User: A leucine flanked by acidic and nonpolar neighbours sits in the middle of this site on Peptidoglycan-associated protein. How does the starting minibinder meet it?

Target: MGETKIPSETIGTAAGIGETISEGRTSDPMHPIYFDFDRFNIRDDMKPVMEDNALFLLNYPEFRIEIQGNCDERGTNEYNLALGERRAKAAKAYLVNLGVNPDRIDTVSFGEERPLAPEHNEEAWAKNRRDDFVIIK

Starting binder: DEIEEIFKEIINVLEFLNKRLEDSPTNKMNPAQITFWARIIDREAQKAQKAAAQGDLKGITEVRKEVNKLKKIFKKIMKENKKKADDDDDD

Expert: Binder Phe36 and Ile40, on helix 2, and Leu70, on helix 3, gather around that leucine, target Leu55. Binder Arg39 and Arg43 pair with target Glu51 and Asp52, while binder Asn30 and Gln33 hydrogen-bond to target Asn97. All structures and outcomes here are computed predictions, untested by experiment.

User: What does the mutation F36M do?

Expert: Binder Phe36 lies against target Glu51, Ala54, Leu55, Leu58 and Leu98. Predicted binding is improved, and this design becomes the incumbent, the running best that receives further mutations. Methionine keeps only target Glu51 and Leu98, so its flexible chain may simply fit more comfortably than a rigid ring.

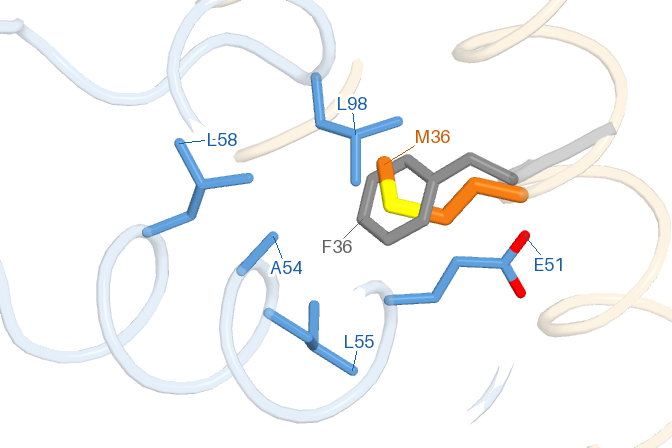
F36M, with the old side chain gray, the new one orange, and target Glu51, Ala54, Leu55, Leu58 and Leu98 blue. In every panel, a dashed line is a polar contact in that particular model; a bond that most other predictions lack is treated as absent in the text.

User: And W37F, next door?

Expert: Binder Trp37 has no lasting contact with the target. Predicted affinity rises sharply, and W37F is carried forward. Phenylalanine makes no steady contact either, but binder Arg39 gains a hydrogen bond to the target's Pro48 backbone and a salt bridge with Asp52, while binder Leu70 eases off target Leu55. Perhaps the smaller ring lets the binder's helices settle differently.

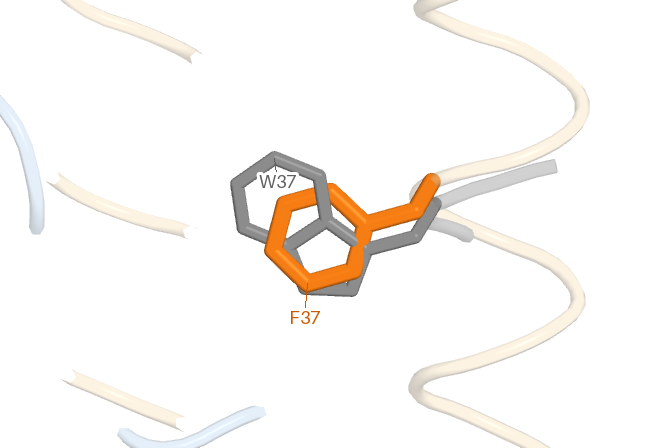
W37F, with no target residue close enough to draw.

User: What about A32E, Q33M, M36D and R39Q together?

Expert: Binder Ala32 grazes target Asn97 and Leu98, and binder Gln33 and Met36 rest on that Leu98. Met36 also meets target Glu51, while binder Arg39 engages target Pro48, Glu51 and Asp52. Predicted binding is greatly reduced, with no reliable placement. Aspartate near an acidic, partly oily surface and the lost arginine charge are both plausible causes.

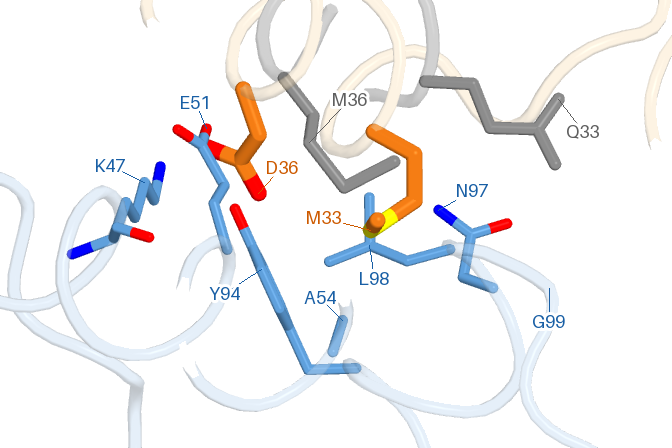
Q33M and M36D overlaid on the earlier pose, near target Glu51, Ala54, Asn97 and Leu98.

User: How does I3A fare?

Expert: Binder Ile3, on helix 1, lies outside the interface. Predicted binding is essentially unchanged, so the incumbent stays. Alanine does not engage the target either.

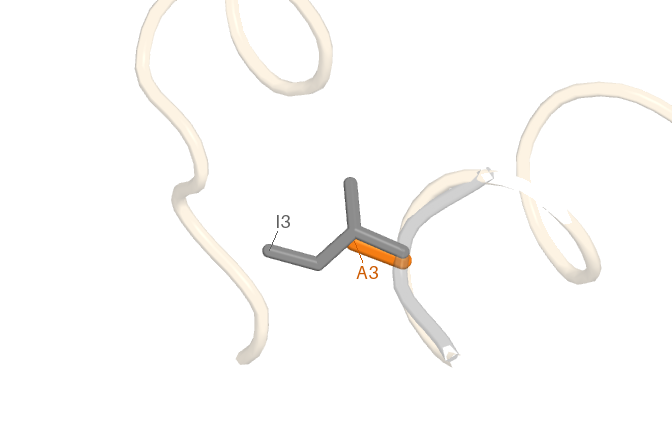
I3A, with no target residue nearby.

User: And N18A, T26N, L70A and D88E?

Expert: Of these binder residues, only Leu70 reaches the target, brushing Leu55. The modelled interaction gets weaker. Binder Ala70 falls short of the target, Met36 gains target Leu55, and Arg39 loses its bonds to target Pro48 and Asp52. No single mutation can be blamed.

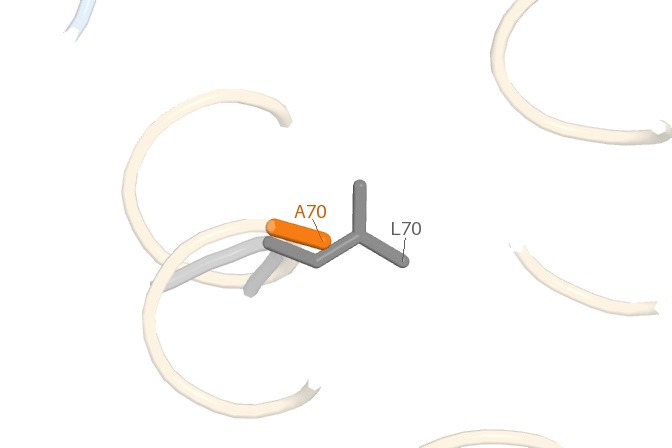
L70A, with no target residue within drawing range.

User: What happens with M36L, I40T, R43K and I73S?

Expert: Binder Met36 touches target Glu51 and Leu98, Ile40 touches target Leu55, Arg43 pairs with target Asp52, and Ile73 on helix 3 covers target Leu58 and Asn59. Predicted affinity falls steeply. The replacements keep those partners, Ser73 adding hydrogen bonds, but binder Arg39 loses its bonds to target Pro48 and Asp52. Thinner nonpolar cover over the target's leucines may contribute.

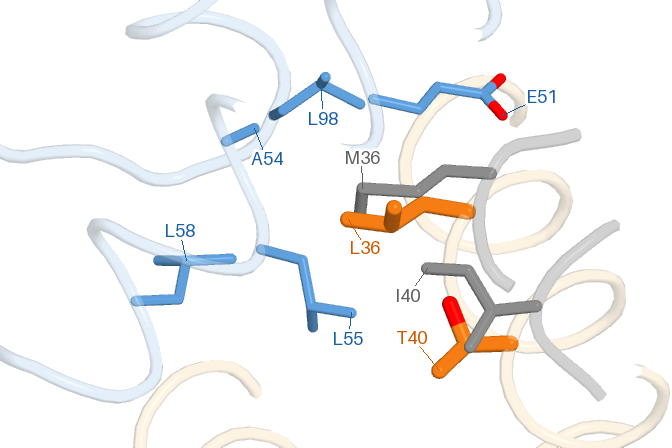
M36L and I40T beside target Glu51, Leu55, Leu58 and Leu98.

User: And I73S alone?

Expert: This removes the binder isoleucine lying on target Leu58 and Asn59, and is predicted to weaken binding. Binder Ser73 and Lys69 hydrogen-bond to target Asn59 and Tyr60, respectively, and binder Ile77 meets target Leu58. These gains apparently cannot replace the isoleucine's nonpolar packing.

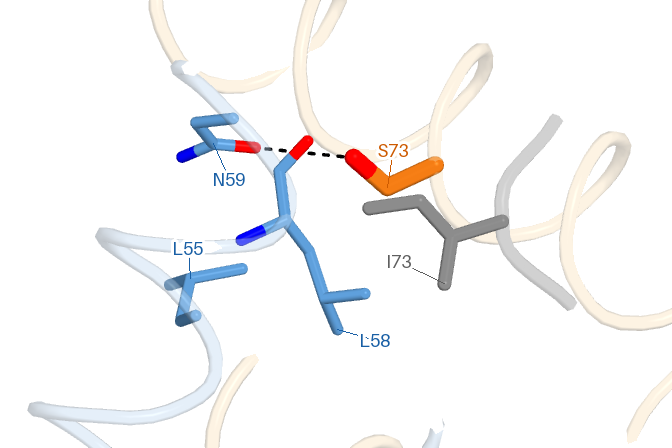
I73S facing target Leu55, Leu58 and Asn59.

User: What does R39Y do?

Expert: Binder Arg39 bonds to the target's Pro48 backbone and pairs with its Glu51 and Asp52. The design is expected to be a much weaker binder, and its position is uncertain. Neutral tyrosine cannot form salt bridges, which this acidic patch probably favors.

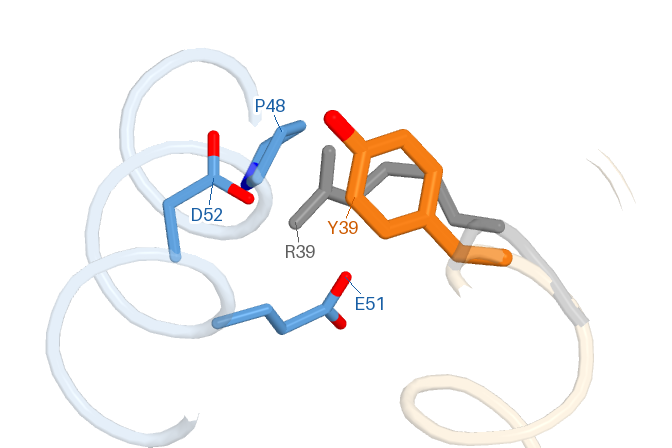
R39Y near target Pro48, Glu51 and Asp52.

User: How about I40T, V67A, L70A and I77V?

Expert: Binder Ile40 rests on target Leu55, which binder Leu70 skims. Binder Ile77 grazes target Leu58 and Leu98, and Val67 has no steady partner. Predicted binding is about the same, so the incumbent remains. Binder Thr40 and Ala70 draw back from target Leu55, and Arg39 loses its bonds to target Pro48 and Asp52. New packing of binder Met36 on target Leu55 and Val77 on target Leu58 may compensate.

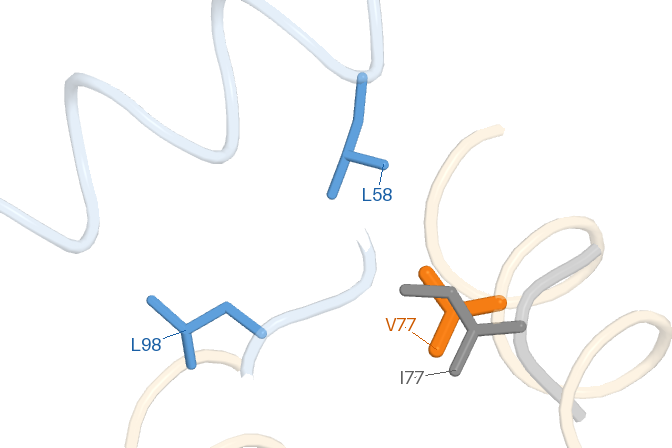
I77V beside target Leu58 and Leu98.

User: And M36L, I40T, I73S and E80A?

Expert: Binder Met36, Ile40 and Ile73 cover target Leu98, Leu55 and Leu58, respectively, while binder Glu80 is off the interface. The modelled interaction gets far weaker, and no dependable arrangement emerges. I73S is unfavorable alone and probably contributes, but the other effects cannot be separated.

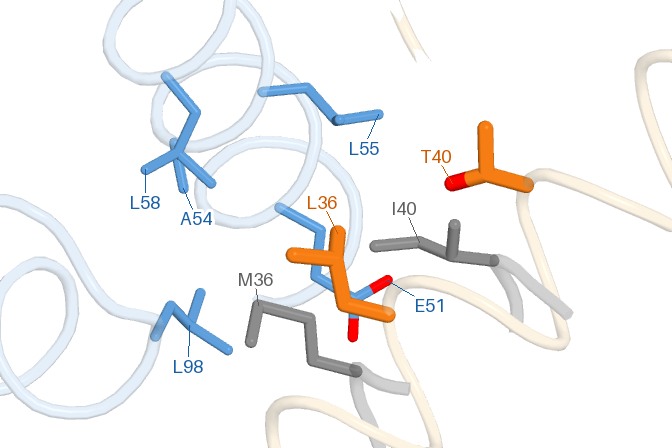
M36L and I40T with target Glu51, Ala54, Leu55, Leu58 and Leu98.

User: What about N30Y, A32F, K69Q and I77F?

Expert: Binder Asn30, in a loop, hydrogen-bonds to target Asn97, and binder Lys69 leans on target Asn59. Binder Ala32 and Ile77 make glancing contacts around target Leu98. Predicted binding is greatly reduced, with no trustworthy complex. The added rings may crowd the interface, or the loop's hydrogen bonds may be missed.

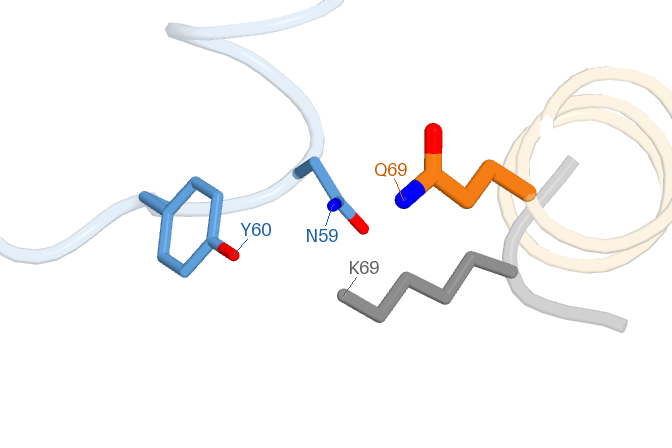
K69Q beside target Asn59 and Tyr60.

User: How does L70F compare?

Expert: Binder Leu70 only just reaches target Leu55. Predicted affinity falls. The larger phenylalanine finds no steady target contact, and the contacts alone do not explain the decline.

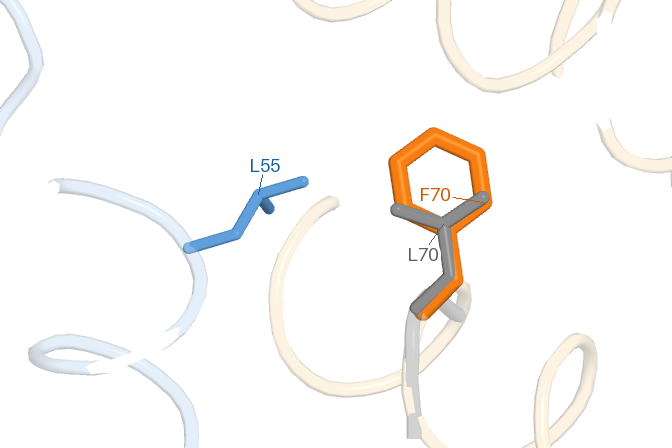
L70F near target Leu55.

User: And Q49K?

Expert: Binder Gln49, on helix 2, has no regular target partner. Predicted binding is effectively unchanged, and the mutation is not kept. Lysine finds no partner either, so its charge probably adds little.

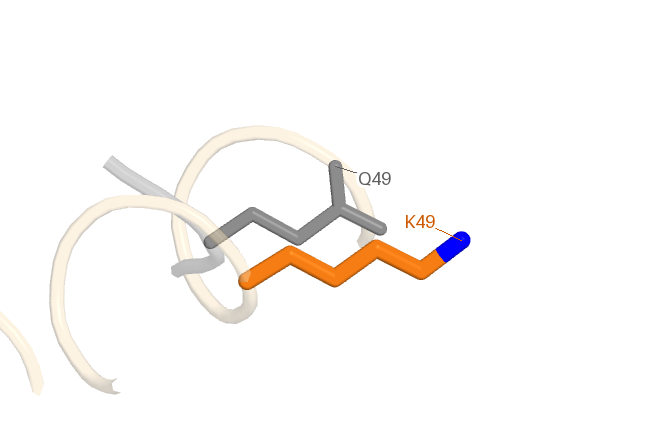
Q49K, with no target residue close by.

User: What does M36Y do?

Expert: Binder Met36 sits against target Glu51 and Leu98. Tyrosine is predicted to weaken binding severely, leaving the binder without a convincing position. Since the starting phenylalanine is accommodated, ring size alone seems an insufficient explanation; the added hydroxyl may clash or be costly to bury.

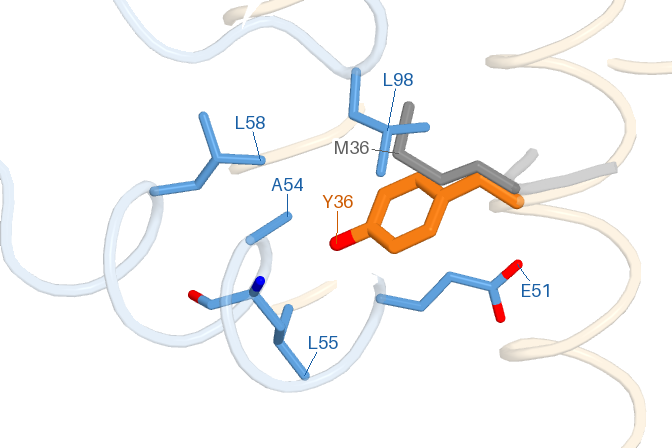
M36Y among target Glu51, Ala54, Leu55, Leu58 and Leu98.

User: And T35H, M36Y, R39M and R43L?

Expert: Binder Thr35 skims target Glu51, Met36 meets target Glu51 and Leu98, and the arginines supply the salt bridges to target Glu51 and Asp52. This is expected to be a far weaker binder, with no reliable placement. M36Y alone does similar damage, so the cost of losing the charges is unclear.

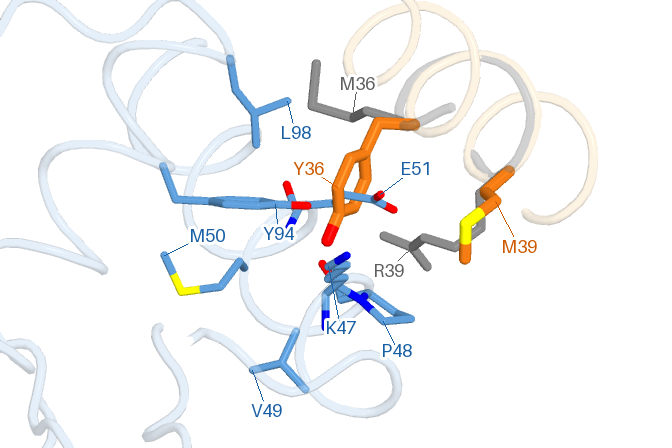
M36Y and R39M overlaid on the earlier pose, near target Pro48, Glu51, Tyr94 and Leu98.

User: What happens with I34Y, I40T, D42T and G59N?

Expert: Binder Ile40 contacts target Leu55; binder Ile34 and Asp42 on helix 2 and Gly59 on helix 3 have no steady target partners. Predicted binding is improved, making this the incumbent. Binder Thr40 keeps target Leu55 and Met36 joins it, although Arg39 loses its bonds to target Pro48 and Asp52. The other replacements stay off the interface and may act through the binder's fold or charge. No mutation can be credited individually.

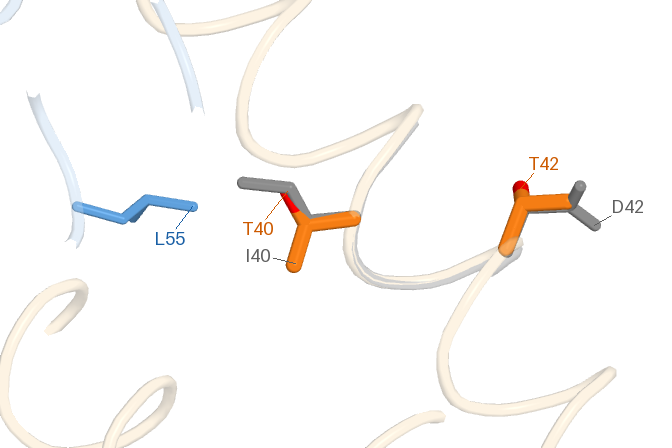
I40T and D42T near target Leu55, with the old binder overlaid on the new pose.

User: And M36H?

Expert: Binder Met36 now touches target Glu51, Leu55 and Leu98. The modelled interaction gets much weaker, and the binding position becomes uncertain. A rigid, polar ring probably suits this leucine-lined spot poorly.

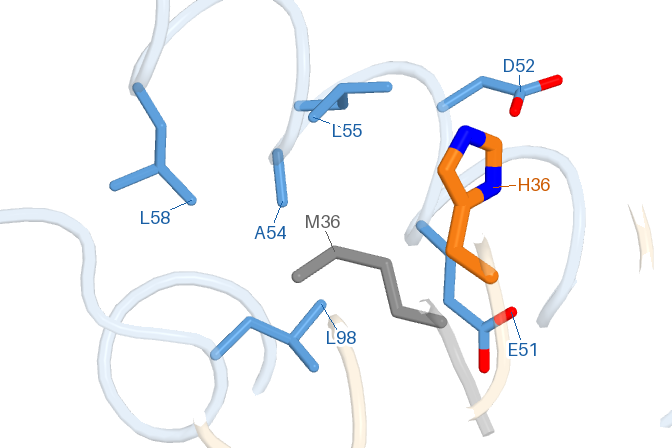
M36H among target Glu51, Asp52, Leu55, Leu58 and Leu98.

User: Which design is best overall?

Expert: The one carrying I34Y, F36M, W37F, I40T, D42T and G59N. It is expected to be a much stronger binder than the start, and its interface is confidently modelled.

Final binder: DEIEEIFKEIINVLEFLNKRLEDSPTNKMNPAQYTMFARTITREAQKAQKAAAQGDLKNITEVRKEVNKLKKIFKKIMKENKKKADDDDDD

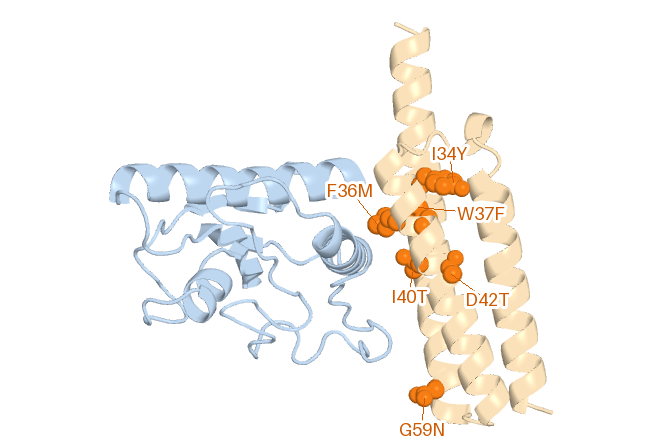
The final complex, with the target pale blue, the binder pale orange and side chains that differ from the start as orange spheres.

User: What does this target want from a binder?

Expert: The predictions favor nonpolar cover over target Leu55, Leu58 and Leu98, with positive charge beside it. At binder position 36 they prefer flexible methionine to phenylalanine and strongly disfavor tyrosine and histidine; leucine and aspartate appear only in unfavorable combinations. Binder position 73 does better with isoleucine than serine, despite serine's hydrogen bonds, while position 40 can accept threonine. Away from direct contact, phenylalanine is favored over tryptophan at binder position 37, but not over leucine at 70.

Around that patch, the favored design keeps binder Asn30 bonded to target Asn97, Gln33 against target Leu98 and Lys69 against target Asn59, and pairs binder Arg39 and Arg43 with target Glu51 and Asp52. Of these, only Arg39 is mutated alone. Its extra bonds to target Pro48 and Asp52 appear dispensable, but the predictions argue strongly against trading its charged side chain for tyrosine.